Student: The target is the signal recognition particle 19 kDa protein from Ignisphaera: MSKEVREREYVVWPQYFDCDLSRKYGRKVSRELCVSKPSIKEIELACLELGFECRVNDSKLYPRSWFVTRGCVYIRCNTSKSSLLKLLAKKLQEIRQKRGAK

The starting nanobody, numbered sequentially, is: EVQLVESGGGLVQAGGSLRLFCAASGFTISNFDMAWLRQAPGKRREWVALIEIDGSTYYADSVKDRFTISRDNAKNTVSLQMNSLKPEDTAIYFCARLGNGVRSLWGQGTQVTVSS

Predicted starting complex, target first:
């Protein structure tokens, strides 16, 4: 048993990366790092590419939420949340370029 | 004891074809979106193909029209047919399970080497 292993599970919402939202309404990355209408699946693919374990929650616990996009991703990693969000944001842009979509 | 095991990798000449297989144990593959990823030497892992629960398929532009992802529910496997292979397709190929309420999972990978 070792105390040096400090993995944390962060809740990551698609709104964090959404170019169509202001920071007041949920965006947490700069407009240079955002994508339009990011999806849960894209975040999951980003996790797989980065080598992070993740799981999706699209539970009906928020059936009539004022959120634009349903669900969130729980991501296990040992970095800070701010570092994670930057890595994910860059990866989401790469995935968009690989699909030929914008 | 949930796992994915890739197979079918090997050495192939440019312009050739290869079929990769991914065997799932401990879960039913048809209940999940499944993907193939690859990692070339000195490069980051990248997504190449996705098959959704409903059978819809998606591909990265670099492999579109050359690679085909498919699923065999009776054998609980996912496969990747790779045609017109190029040296830049050289990589370790990983099968992955995307999750809905469960954690994502990937295998150990299978090496594909395309010689010029």
């Amino acid at each position: 048993m070792s105390k040096e292993v400090r993995e944390r599970e962060y809740v990551v919402w698609p709104q964090y990366f959404d170019c169509d939202l202001s920071r007041k309404y949920g965006r947490k990355v700069s407009r240079e790092l955002c994508v339009s209408k990011p999806s849960i699946k894209e975040i999951e693919l980003a996790c797989l590419e980065l080598g992070f374990e993740c799981r999706v929650n699209d539970s009906k616990l928020y059936p009539r939420s004022w959120f634009v996009t349903r669900g969130c991703v729980y991501i296990r990693c040992n970095t800070s949340k701010s570092s994670l969000l930057k890595l994910l944001a860059k990866k989401l842009q790469e995935i968009r370029q690989k699909r030929g979509a914008k | 004891e949930v796992q994915l095991v890739e197979s079918g990798g090997g050495l192939v000449q440019a312009g050739g074809s290869l079929r990769l297989f991914c065997a799932a144990s401990g879960f039913t593959i048809s209940n999940f979106d499944m993907a193939w990823l690859r990692q070339a030497p000195g490069k980051r892992r990248e997504w190449v193909a996705l098959i959704e629960i409903d059978g819809s398929t998606y591909y990265a532009d670099s492999v579109k029209d050359r690679f085909t992802i498919s699923r065999d529910n009776a054998k609980n496997t996912v496969s990747l047919q790779m045609n017109s292979l190029k040296p830049e397709d050289t990589a370790i190929y990983f099968c992955a399970r995307l999750g809905n309420g469960v954690r994502s999972l990937w295998g150990q990978g299978t090496q594909v080497t395309v010689s010029s």

Tutor: All structures and outcomes here are model predictions, untested by experiment.

Student: The binder's G99, in CDR3, hydrogen-bonds through its backbone to the target's E44. Is the G99N variant going to bind worse?

Tutor: Yes, far worse by prediction. The model cannot place it reliably, perhaps because this spot needs glycine's small size or backbone freedom.

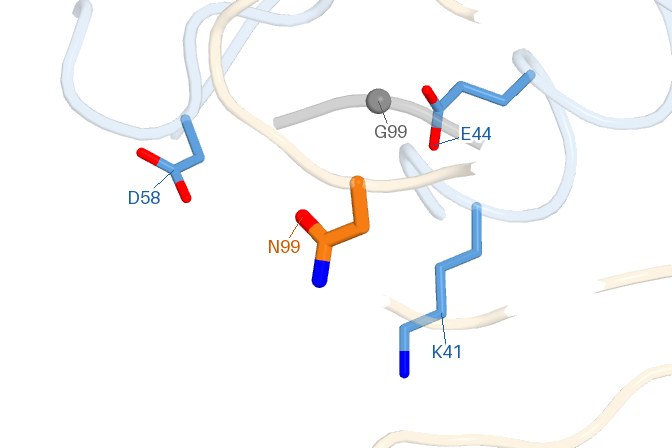
G99N near the target's K41, E44 and D58, with the old side chain gray, the new one orange and target residues blue. Only one of the repeated predictions is pictured each time, with dashes for its possible hydrogen bonds; the discussion ignores those that don't recur across predictions.

Student: V102, also in CDR3, only grazes the target's C54, R55 and V56. Would V102E bind better or worse than the starting design?

Tutor: Better, the model predicts, so it becomes the running best. E102 just brushes C54 and R55, while the binder's R103 now rests against the target's E53. An acid may suit the positive R55, though no salt bridge appears.

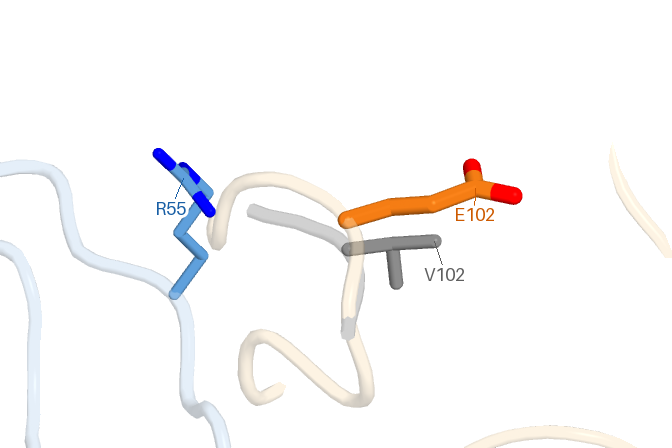
V102E beside the target's R55.

Student: Given that contact between R103 and the target's E53, what is the expected effect of R103N?

Tutor: It is expected to diminish binding greatly. N103 only skims the target's C54 and R55, and the binder's L98 shifts from the target's K41 to L45. Asparagine probably lacks the reach and positive charge that suit E53.

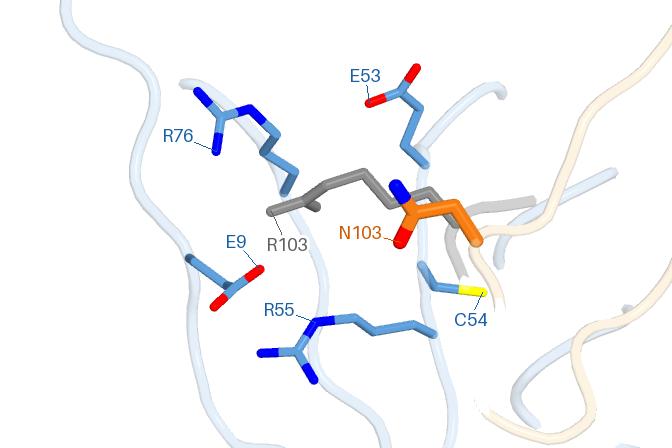
R103N with the target's E9, E53, C54, R55 and R76.

Student: Y58, in CDR2, makes marginal contact with the target's R99. Is Y58L going to bind worse?

Tutor: No, about equally in the prediction, so tyrosine stays. Leucine does lie against R99, but nonpolar contact with this arginine apparently adds little.

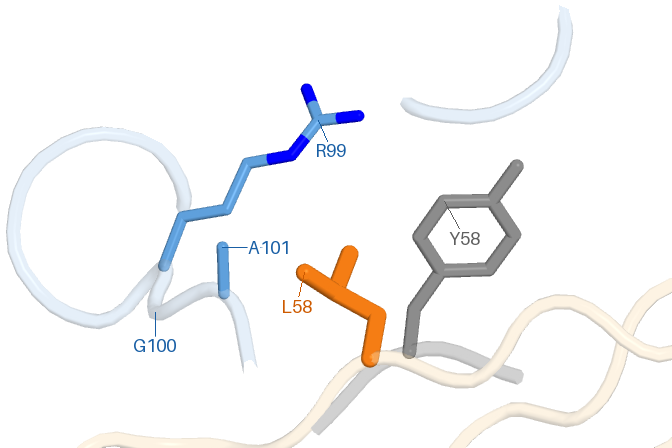
Y58L with the target's R99, G100 and A101.

Student: Back at G99, with its backbone bond to the target's E44, would G99K bind better or worse than the running best?

Tutor: Far worse, by prediction, with no dependable binding arrangement. Lysine could in principle pair with E44, but accommodating its side chain seems to be the greater problem.

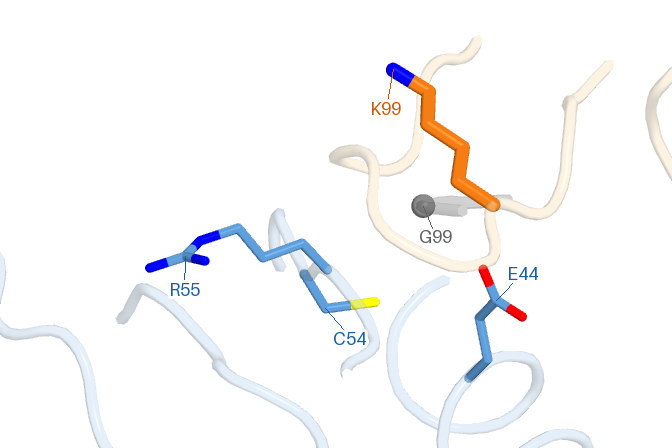
G99K near the target's E44, C54 and R55.

Student: What is the expected effect of G99T, a shorter side chain at the same E44 contact?

Tutor: It is expected to diminish binding, though less severely. The backbone bond survives, and the binder's W47 and L98 gain contacts with the target's K98 and L45, respectively. Those contacts don't explain the decline; threonine may strain the loop.

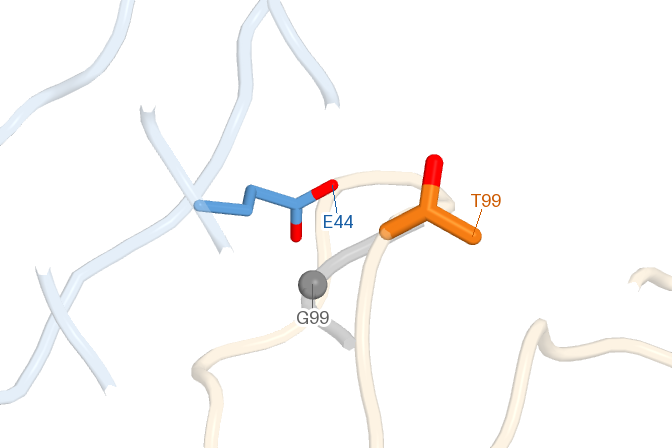
G99T and the target's E44, with the old binder laid onto the new pose.

Student: In CDR3, L98 lies against the target's K41, E44 and L48. S104 touches the target's C54 and hydrogen-bonds to its backbone through both backbone and side chain. Is L98I+S104L going to bind worse?

Tutor: Yes, the prediction is far worse, and the complex is too uncertain to read. Leucine removes serine's hydroxyl and isoleucine changes the shape at 98, but neither mutation can be singled out.

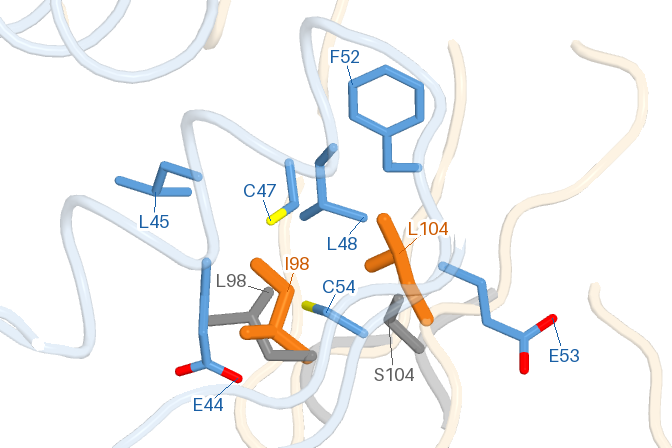
L98I+S104L laid onto the earlier pose, with the target's E44, L45, C47, L48, F52, E53 and C54.

Student: A96, at the base of CDR3, sits against the target's L48. Would A96R bind better or worse than the running best?

Tutor: Far worse, the model suggests, and it finds no convincing placement. A long, charged arginine probably cannot fit where a methyl group meets a leucine.

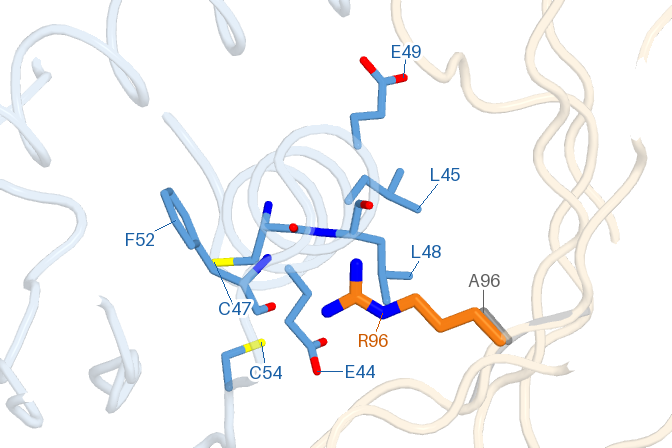
A96R laid onto the earlier pose, with the target's E44, L45, C47, L48, E49, F52 and C54.

Student: The binder's E102 lightly touches the target's C54 and R55. What is the expected effect of E102Y?

Tutor: It is expected to diminish binding. Tyrosine only grazes C54, R55 and V56, and the binder's L98 trades the target's K41 for L45. Since glutamate outdoes both valine and tyrosine, negative charge near R55 is a plausible advantage.

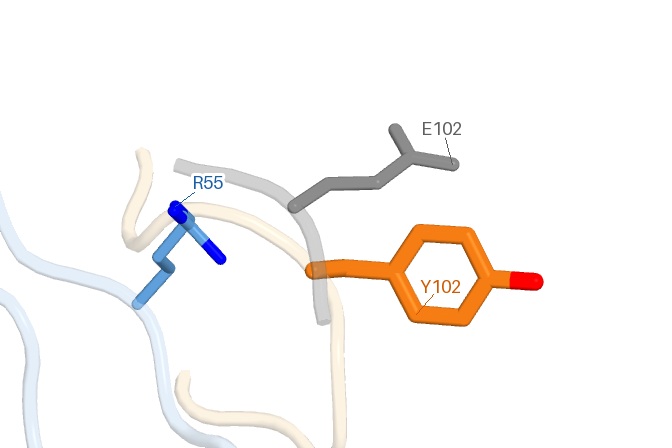
E102Y beside the target's R55.

Student: S104 has those hydrogen bonds to the target's C54. Is S104M going to bind worse?

Tutor: Yes, far worse in the model, which settles on no clear complex. Methionine cannot replace the hydroxyl's bond and may crowd the backbone pairing.

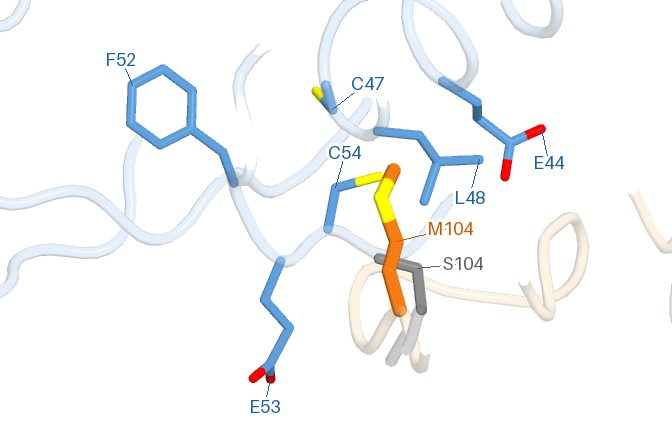
S104M laid onto the earlier pose, with the target's E44, C47, L48, F52, E53 and C54.

Student: L98 contacts the target's K41, E44 and L48, while the binder's G101 now just skims R55 and V56. Would L98P+G101N bind better or worse than the running best?

Tutor: The prediction is far worse, without a trustworthy structure. Proline restricts the backbone and losing glycine removes flexibility, so either mutation could distort CDR3.

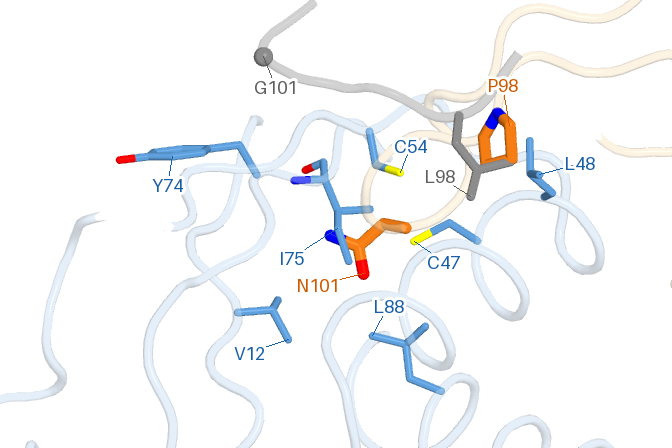
L98P+G101N laid onto the earlier pose, with the target's V12, C47, L48, C54, Y74, I75 and L88.

Student: What is the expected effect of L98N alone, at those same K41, E44 and L48 contacts?

Tutor: It is expected to diminish binding sharply, and the binder's placement becomes uncertain. Asparagine's amide probably offers too little nonpolar surface to the target's L48.

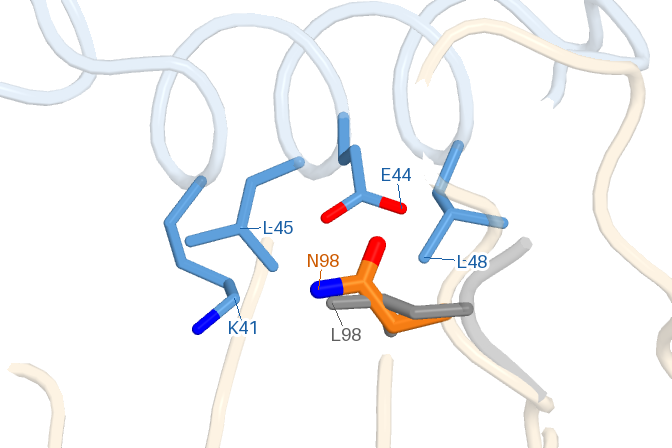
L98N laid onto the earlier pose, with the target's K41, E44, L45 and L48.

Student: Returning to S104 and its bonds to the target's C54, is S104A going to bind worse?

Tutor: Yes, far worse by prediction. Alanine still touches C54 and keeps the backbone pairing, but the side-chain hydrogen bond disappears, as does the contact between the binder's L98 and the target's K41. With a smaller and a larger replacement both faring badly, the hydroxyl itself seems important.

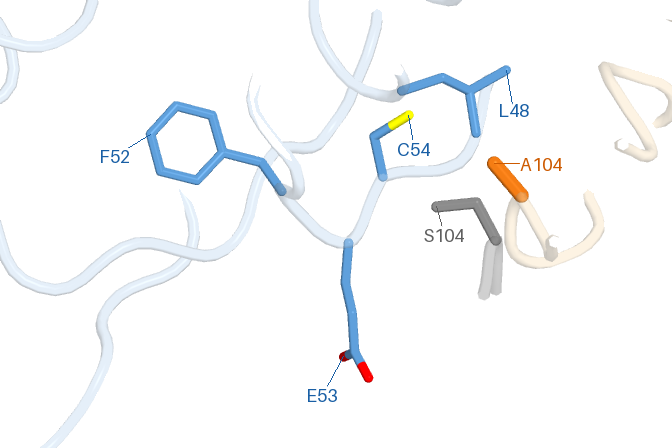
S104A with the target's L48, F52, E53 and C54.

Student: Would G99F, at the backbone contact with the target's E44, bind better or worse than the running best?

Tutor: Far worse, according to the model, with no reliable fit. Polar, charged and aromatic replacements all trail glycine, suggesting little tolerance for a side chain here.

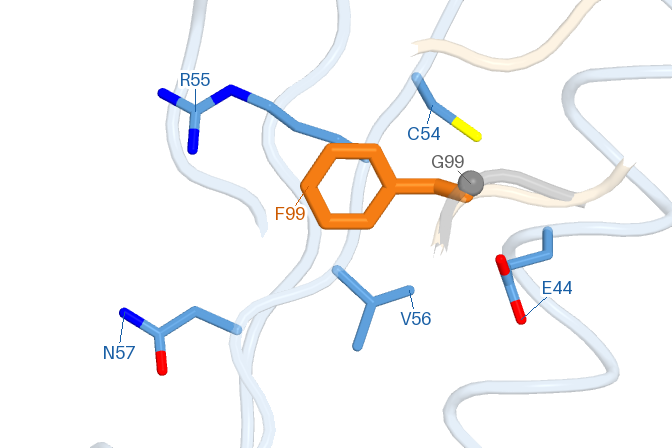
G99F laid onto the earlier pose, with the target's E44, C54, R55, V56 and N57.

Student: D33, in CDR1, forms a salt bridge with the target's K41 but also lies near the like-charged E44. What is the expected effect of D33N?

Tutor: It is expected to diminish binding. N33 makes no lasting target contact, and the binder's W47 and L98 lose touch with the target's R99 and K41, respectively. Losing the salt bridge apparently outweighs any relief from repulsion.

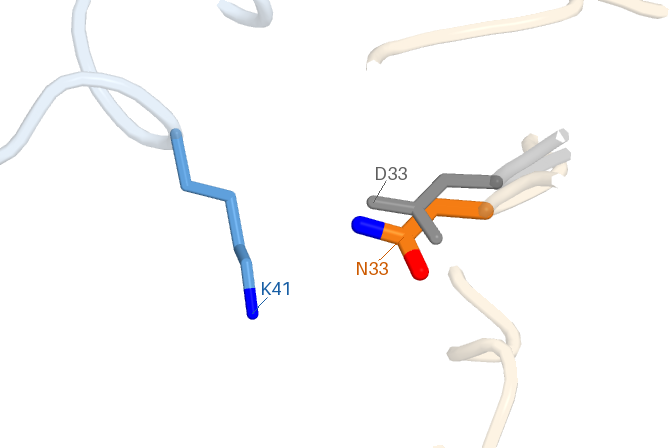
D33N beside the target's K41.

Student: L98 still meets the target's K41, E44 and L48, and G101 grazes R55 and V56. Is L98T+G101R going to bind worse?

Tutor: No, it is predicted to bind better, and joins V102E in the running best. T98 keeps the L48 contact and hydrogen-bonds to E44. R101 hydrogen-bonds to the target's N57 and S59, and the binder's N100 pairs backbones with the target's V56. Threonine offers both a methyl and a hydroxyl, which may suit this mixed surface, while arginine has long reach. The credit cannot be divided between them.

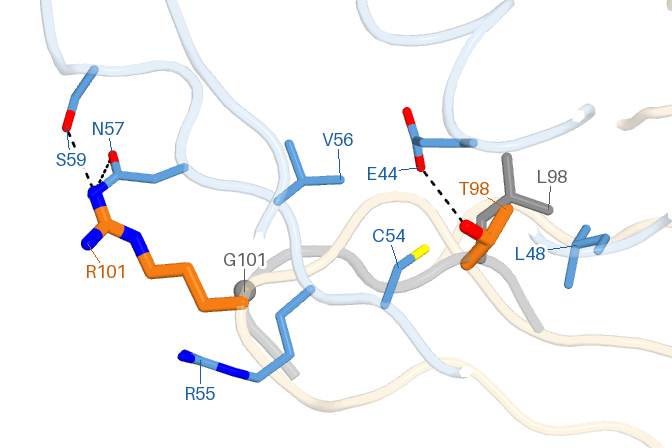
L98T+G101R with the target's E44, L48, C54, R55, V56, N57 and S59.

Student: The binder's Y58 still has only a faint contact with the target's R99. Would Y58E bind better or worse than the running best?

Tutor: Better, by prediction, and it is kept. E58 forms a salt bridge with R99. Since leucine makes no real difference here, complementary charge is the likely reason.

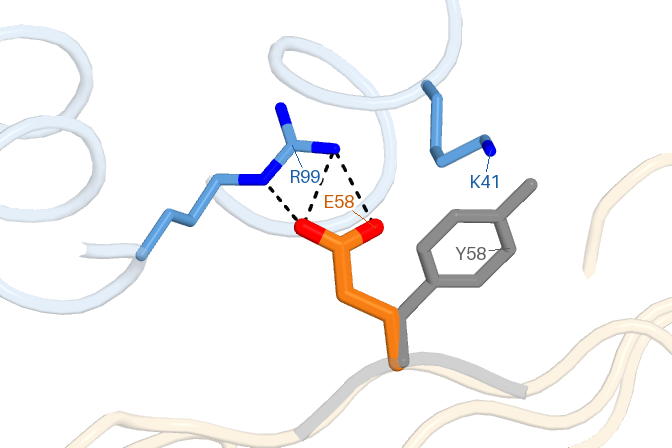
Y58E with the target's K41 and R99.

Student: Which design comes out best overall?

Tutor: The one carrying Y58E+L98T+G101R+V102E, predicted to bind far better than the start, with a confidently modelled interface: EVQLVESGGGLVQAGGSLRLFCAASGFTISNFDMAWLRQAPGKRREWVALIEIDGSTEYADSVKDRFTISRDNAKNTVSLQMNSLKPEDTAIYFCARTGNRERSLWGQGTQVTVSS

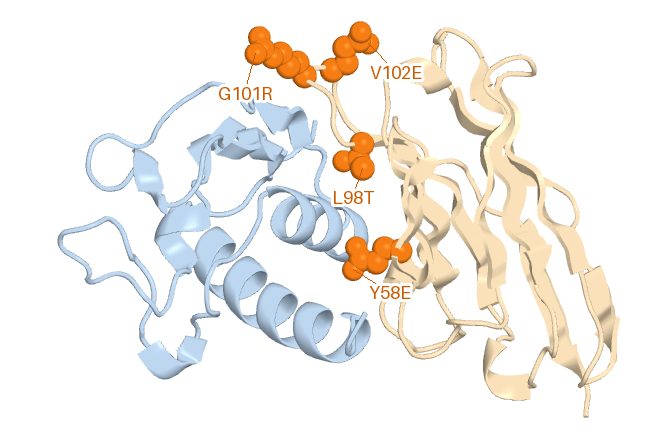
The final complex, with the target pale blue, the binder pale orange and side chains that differ from the start as orange spheres.

Student: What does this target want from a binder?

Tutor: The predictions favor nonpolar cover for the target's helical L48, supplied by the binder's L37, A96, T98 and W106. The binder's W47 covers the target's L45, E49 and R99, though the framework's contribution is not probed by any variant.

They also favor hydrogen bonds along the target's strand, from the binder's S104 to C54 and N100 to V56. Keep serine at 104, alanine at 96, and glycine at 99 for its backbone bond to the target's E44. At 98, leucine serves, as does threonine alongside R101.

Around this core, they favor complementary charges. The binder's E52, E46 and E58 pair with the target's K41, K98 and R99, respectively, and its E102 is preferred near R55. The binder's R101 and R103 pair with the target's D58 and E53. D33 is preferred to asparagine where they are compared, although its salt bridge to K41 is absent from the final model.

The predictions argue against bulk at binder positions 96 and 104, any tested side chain at 99, asparagine at 98 or 103, and giving up the hydroxyl at 104.